# Designing a minibinder against a DUF393 protein

The target is a DUF393 domain-containing protein from Chloroflexota, and the sequence used here may be a single domain of it. Its binding site is mostly helical, with aromatic and aliphatic side chains bordered by several basic ones. The binder has 64 residues and three helices.

Target sequence: MSKPLRPRMIWDGDCEFCRIWIEVWRKITGDEIEYTPYQQAASDYPHIPTSEFQAAVHLVAVDGTHTTGAKAVLGSLSSRHSWRWMLTLYNHLPLFRILSEGLYNHVATHRNFYLKITQLVFRK

Starting binder: EEELIEELHELLEEEDDEEVAQAAFFIIGAIAAERIGNPEAAEFFKRMAREMIKRIKEKKKKRQ

All structures and outcomes here are computed, so every statement about binding is a prediction from a modeled interface, not a measurement. Each round makes substitutions in the best design so far and is compared with it.

## The central helix and its neighbors

What happens with F25M, in the middle of the binder's second helix, where Phe25 rests on the target's Trp83? The substitution is expected to enhance affinity and is carried forward. Met25 keeps Trp83 and also reaches the target's Trp21 and Leu77, although the binder's Asp16 loses a salt bridge to the target's Lys27. A flexible, nonpolar chain probably fits among these residues more easily than a rigid ring.

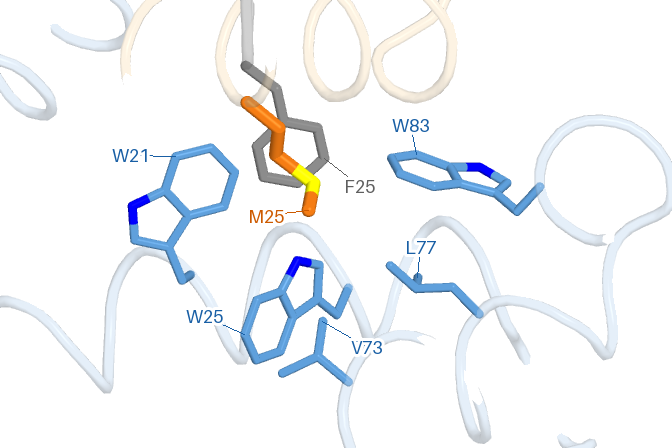
F25M near the target's Trp21, Leu77 and Trp83, with the old side chain gray, the new one orange and target residues blue. Only one of the repeated predictions is pictured each time, with dashes for its possible hydrogen bonds; the discussion ignores those that don't recur across predictions.

How do E18D, I36M and F45H fare together? Glu18, early in the second helix, touches the target's Ile28, forms a salt bridge with Arg80 and hydrogen-bonds to Ser82 and Trp83. Binder Ile36 lies against the target's Leu103 and His106, and Phe45, in the third helix, against Leu99 and Leu103. The set is expected to enhance affinity, and all three stay. Asp18 keeps the polar bonds while trading Ile28 for packing on Arg80 and Ser82. Met36 adds the target's Gly102, and His45 keeps the same partners. This round cannot apportion the credit.

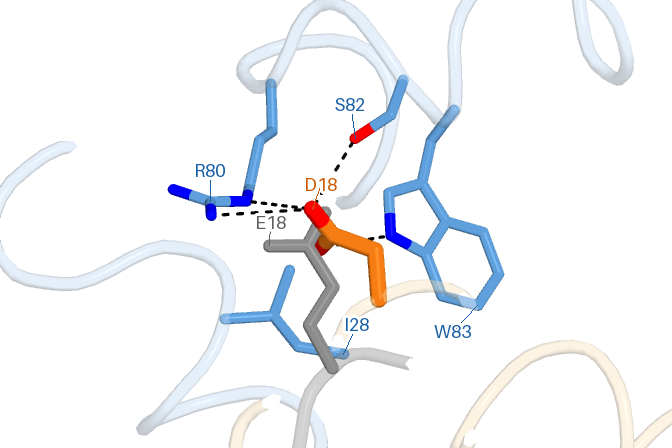
E18D with the target's Ile28, Arg80, Ser82 and Trp83.

What about Q22F, A32Q and M36H, all in the second helix? Gln22 hydrogen-bonds to the backbone of the target's Ser82 and touches Trp83 and Met86. Binder Ala32 sits against the target's Tyr114, and Met36 against Gly102, Leu103 and His106. This combination is expected to reduce affinity sharply. The binder can no longer be placed reliably, so its new contacts cannot be read and no single substitution can yet be blamed.

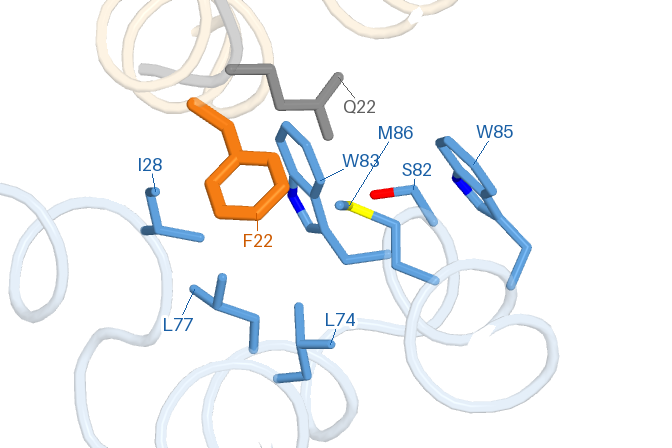
Q22F near the target's Ser82, Trp83, Trp85 and Met86.

What does A32Q do alone, replacing the methyl group that meets the target's Tyr114? Again a large reduction in affinity is expected, and no dependable binding arrangement emerges. A longer, polar side chain probably has no room here. This substitution could account for the previous result, leaving the effects of Q22F and M36H unknown.

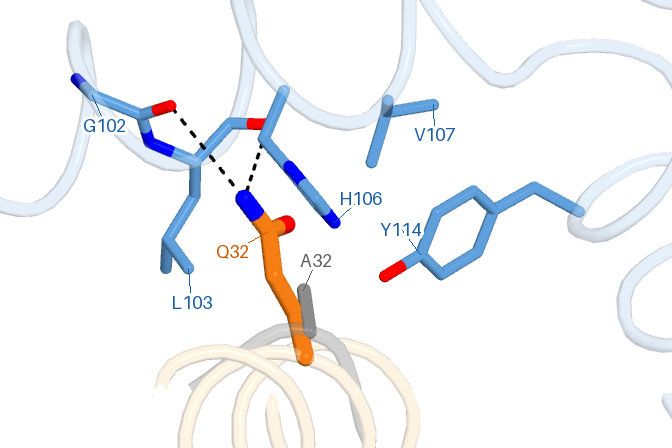
A32Q near the target's Leu103, His106, Val107 and Tyr114.

Does R35Q matter, given that Arg35, late in the second helix, leans on the target's Phe113? Affinity is expected to stay about the same, so arginine remains. Gln35 only grazes the target's His106, Phe113 and Tyr114, which suggests that neither arginine's charge nor its packing contributes much.

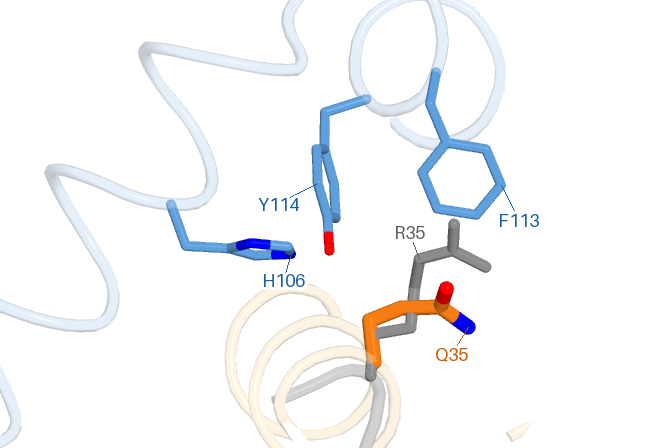
R35Q with the target's His106, Phe113 and Tyr114.

What follows from E15P, D18V and A21P, around the start of the second helix? Binder Glu15 brushes the target's Lys27, Asp18 bonds with Arg80, Ser82 and Trp83, and binder Ala21 touches Trp83. Together the substitutions are expected to reduce affinity. Pro15 has no lasting contact, Val18 merely skims Lys27 and Arg80, and Pro21 meets the target's Val24, Lys27 and Ile28. The binder's Gln22 also loses its bond to Ser82. Losing these polar links is a plausible cause, though the prolines may also disturb the backbone.

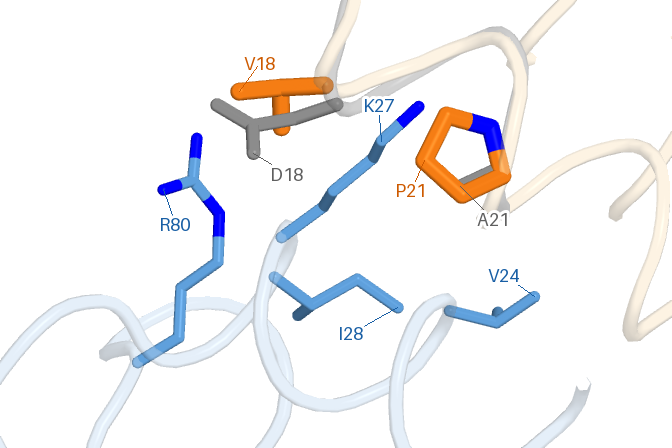
D18V and A21P near the target's Val24, Lys27, Ile28 and Arg80, with the old binder laid onto the new pose.

How does A32V, a smaller step up from alanine, fare against the target's Tyr114? It is expected to reduce affinity, though less than glutamine does. Val32 adds the target's Leu103, His106 and Val107, but the binder's Ile28 loses Tyr114 and Thr118, and its Leu12 loses Phe122. Even modest extra bulk seems to wedge the surfaces apart.

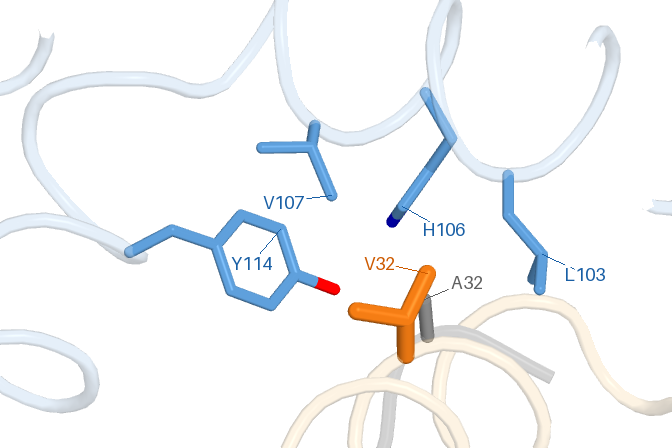
A32V with the target's Leu103, His106, Val107 and Tyr114.

## The face toward the target's C-terminal stretch

What comes of H9R, R35K and H45F? His9, in the first helix, lies against the target's Arg123 and Lys124 and hydrogen-bonds to the latter's backbone. Binder Arg35 touches the target's Phe113, and His45 touches Leu99 and Leu103. Reduced affinity is expected. Lys35 and Phe45 keep those partners, while Arg9 bonds to the backbone of the target's Leu120 and brings a positive charge close to Arg123. Repulsion is a reasonable suspect, but it is not tested alone.

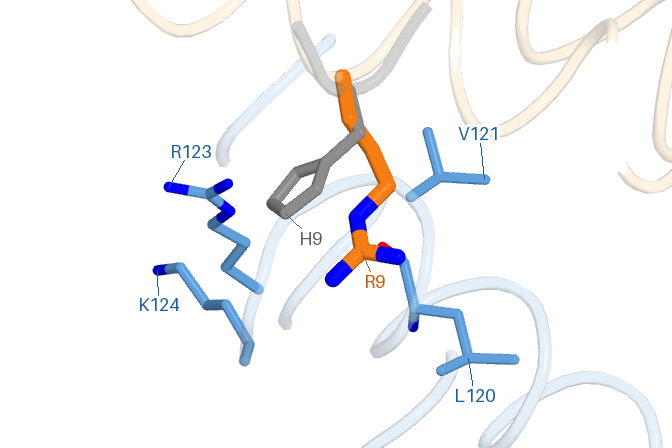
H9R with the target's Leu120, Val121, Arg123 and Lys124.

And L12Q, M25F and I28M? Leu12, in the loop after the first helix, rests on the target's Phe122. Binder Met25 meets the target's Trp21 and Trp83, and binder Ile28 meets Trp21, Tyr114 and Thr118. These substitutions are expected to reduce affinity. Gln12 gives up Phe122 for a hydrogen bond to the target's Val121 backbone. Phe25 adds the target's Trp25 and Val73, while Met28 trades Thr118 for Phe17 and Ile117. Restoring phenylalanine undoes the first round's substitution and may explain part of the loss, despite its wider reach.

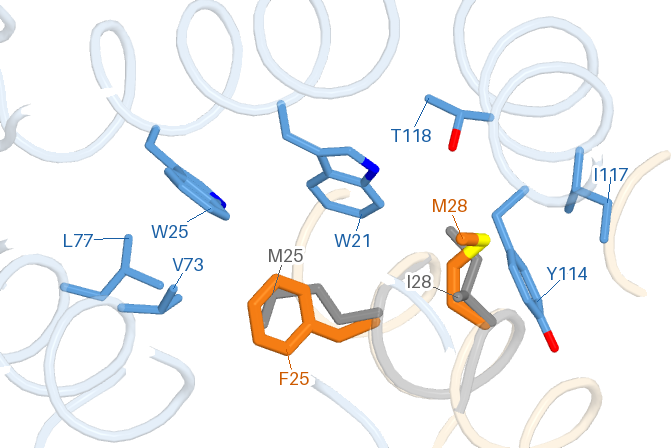
I28M and M25F near the target's Trp21, Trp25, Val73, Tyr114 and Ile117.

How does I28M fare alongside H9Y and L12F? Beforehand, binder Ile28 touches the target's Trp21, Tyr114 and Thr118, His9 touches Arg123 and Lys124, and Leu12 touches Phe122. Little change in affinity is expected, and none is kept. Tyr9 retains Arg123, Phe12 retains Phe122, and Met28 swaps Thr118 for Ile117. These positions appear to tolerate such uncharged replacements, although opposing effects could be canceling.

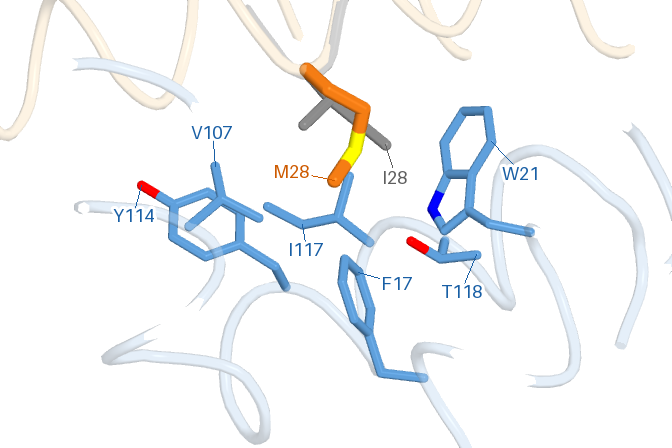
I28M with the target's Trp21, Tyr114, Ile117 and Thr118.

## Around the rim

What does A41V do in the third helix, where Ala41 touches the target's Leu99? It is expected to leave affinity essentially unchanged, so alanine stays. Val41 meets the same leucine, and the binder's Met36 slips off the target's Gly102. The added bulk finds no new partner.

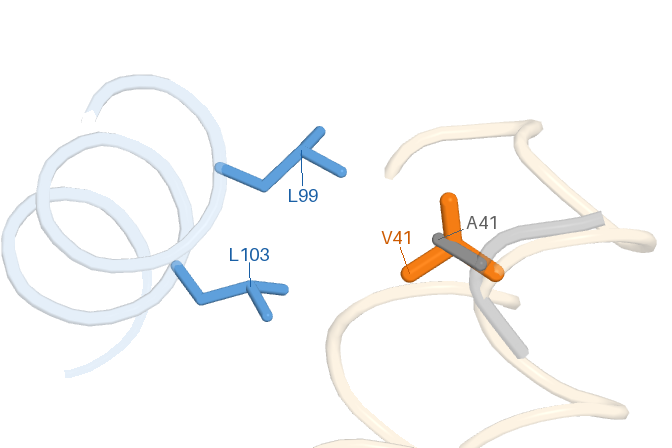
A41V with the target's Leu99 and Leu103.

What if D18E alone lengthens the acid that bonds with the target's Arg80, Ser82 and Trp83? That is expected to reduce affinity. Glu18 keeps the salt bridge and the Ser82 hydrogen bond and touches the target's Ile28, but loses its bond to Trp83 and its packing on all three. The shorter aspartate probably fits this cluster more snugly, which supports a role for E18D in the second round's gain.

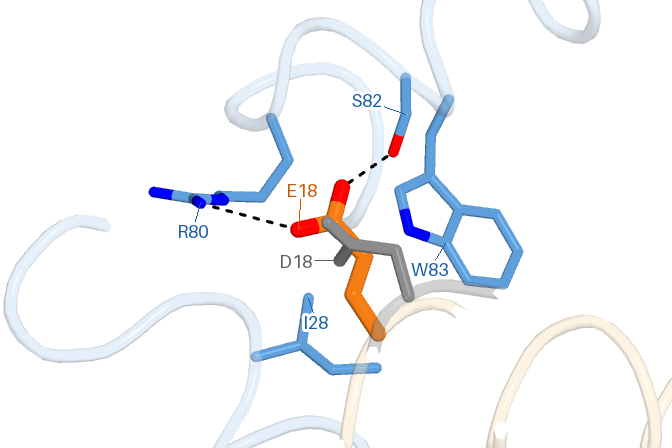
D18E with the target's Ile28, Arg80, Ser82 and Trp83.

How does the first helix respond to L8P, where Leu8 only grazes the target's Val121? Expected affinity hardly moves, and leucine is retained. Pro8 makes the same faint contact, while the binder's Ile5 loses Val121 and its Ile31 loses the target's Ile117. Proline usually destabilizes a helix, so this result is no assurance that the binder would fold as well.

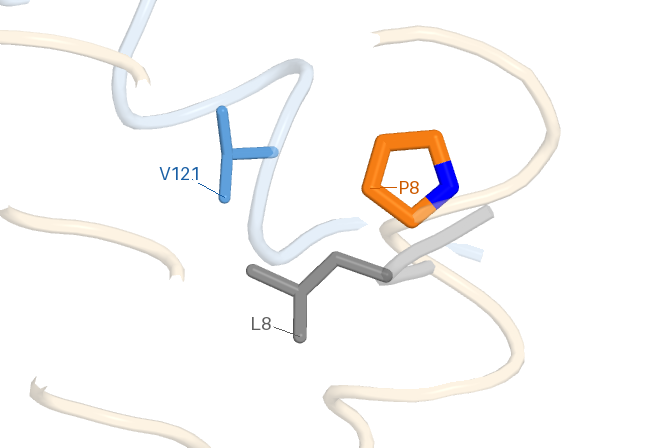
L8P beside the target's Val121.

## The loop and the end of the first helix

What happens with D16Y, given that the loop residue Asp16 now has no lasting contact with the target? Enhanced affinity is expected, and this becomes the best design so far. Tyr16 lies against the target's Val24, Lys27 and Phe122, and the binder's Leu8, Ala24 and Met25 gain contacts as its Ile28 loses some. The ring probably covers nonpolar surface that aspartate leaves unused, including the hydrocarbon part of the lysine.

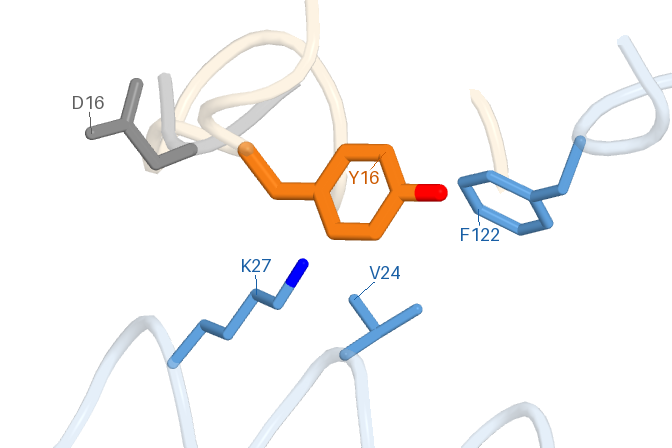
D16Y with the target's Val24, Lys27 and Phe122.

What about H9Q? In this design, His9 hydrogen-bonds to the backbone of the target's Leu120 and Val121 and touches Arg123 and Lys124. The substitution is expected to make little difference to affinity, so histidine stays. Gln9 keeps the Leu120 bond and the Arg123 contact, and its own backbone bonds to Arg123. A neutral hydrogen-bond donor seems to be enough.

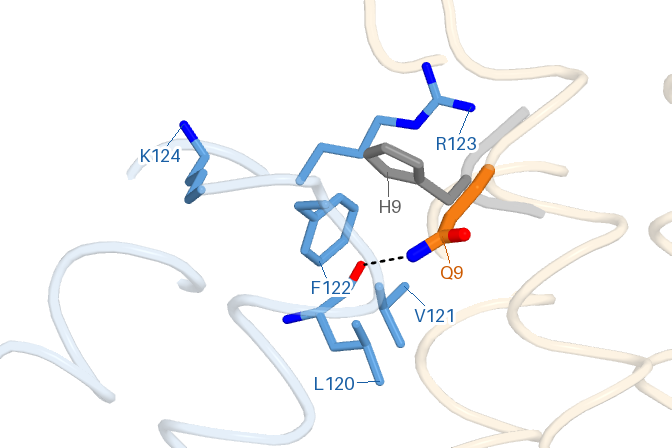
H9Q with the target's Leu120, Val121, Arg123 and Lys124.

Does E13Q matter, when the loop's Glu13 has no consistent partner on the target? It is expected to reduce affinity. Gln13 has no partner either, but the binder's His9 loses its bond to the target's Leu120, and its Leu8 and Ala24 lose contacts. Direct contacts do not explain the result, though the negative charge might help at a distance near this basic surface.

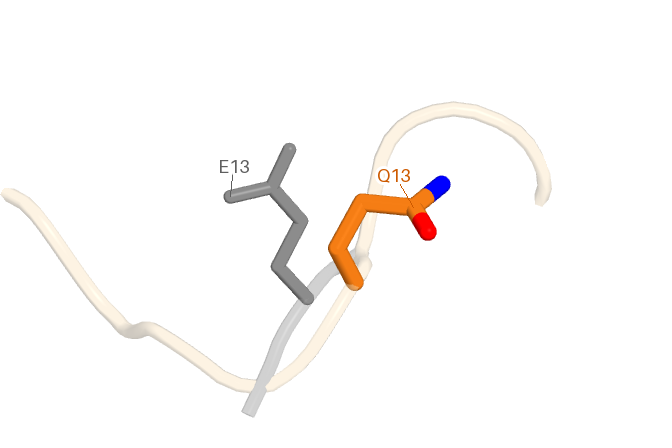
E13Q, with no target residue close enough to be drawn.

## The outer helices

What does I56V do far along the third helix, where Ile56 makes no stable contact with the target? Here too the substitution is expected to reduce affinity. Val56 also stays clear of the target, and contacts elsewhere shift in both directions, leaving the cause unclear.

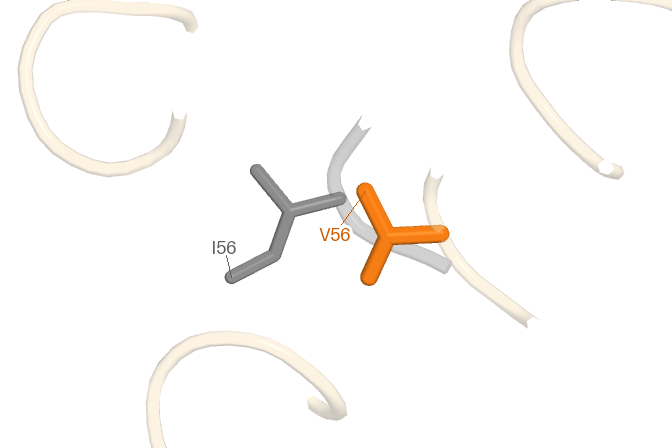
I56V, with no target residue near enough to show.

How does H45Y fare, now that binder His45 only brushes the target's Leu99 and Leu103? A reduction in affinity is expected. Tyr45 settles on Leu103, while the binder's Ile31 loses the target's Tyr114. The larger ring may nudge the binder out of position, which would also fit the earlier combinations carrying Phe45.

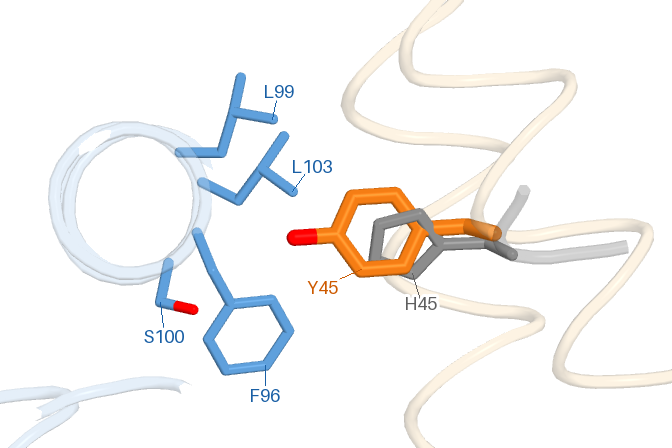
H45Y with the target's Phe96, Leu99, Ser100 and Leu103.

What comes of I5L in the first helix, where Ile5 rests on the target's Leu120 and Val121? The swap is expected to reduce affinity. Leu5 only skims the target's Ile117 and Val121. Since the two side chains are isomers, branching close to the backbone is probably what suits this spot.

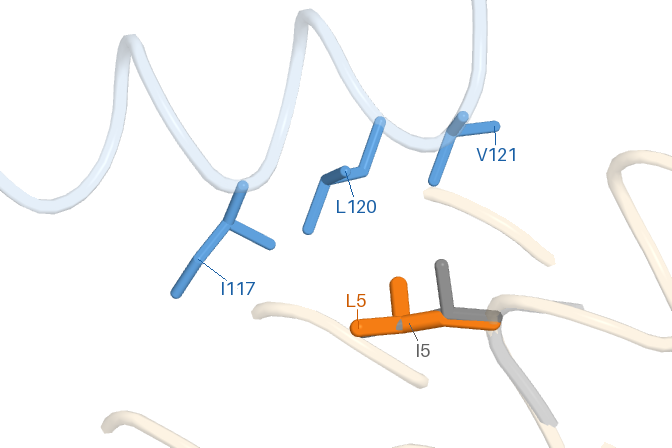
I5L with the target's Ile117, Leu120 and Val121.

## What this target wants

The best design overall carries D16Y, E18D, F25M, I36M and F45H. It is expected to have much higher affinity than the starting binder, and its interface is modeled with confidence.

Final binder: EEELIEELHELLEEEYDDEVAQAAMFIIGAIAAERMGNPEAAEFHKRMAREMIKRIKEKKKKRQ

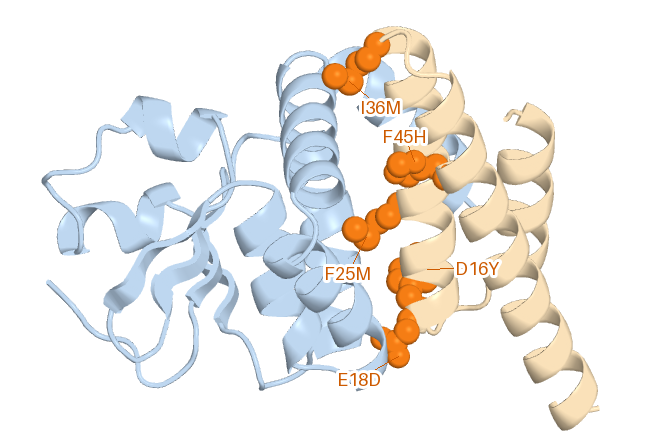
The final complex, with the target pale blue, the binder pale orange and side chains that differ from the start shown as orange spheres.

The predictions favor a largely nonpolar central helix. Binder Met25 supplies a flexible chain among the target's Trp21, Leu77 and Trp83, while binder Ile28 and Ile31 cover Tyr114 and Ile117. Position 32 needs to stay as small as alanine. Met36 and His45 face the target's Leu103 region, though their introduction is never tested singly.

At the start of that helix, the predictions favor a short acid, Asp18, against the target's Arg80, Ser82 and Trp83, with binder Gln22 bonding nearby. Tyr16 provides a ring over the target's Val24, Lys27 and Phe122. The first helix and loop hold the target's C-terminal stretch through Ile5, Leu12 and histidine or glutamine at position 9.

The predictions argue against extra bulk at binder position 32, phenylalanine at 25, glutamate at 18, tyrosine at 45, leucine at 5 and, less certainly, arginine at 9. They also favor keeping binder Glu13 and Ile56, although neither holds a direct contact with the target.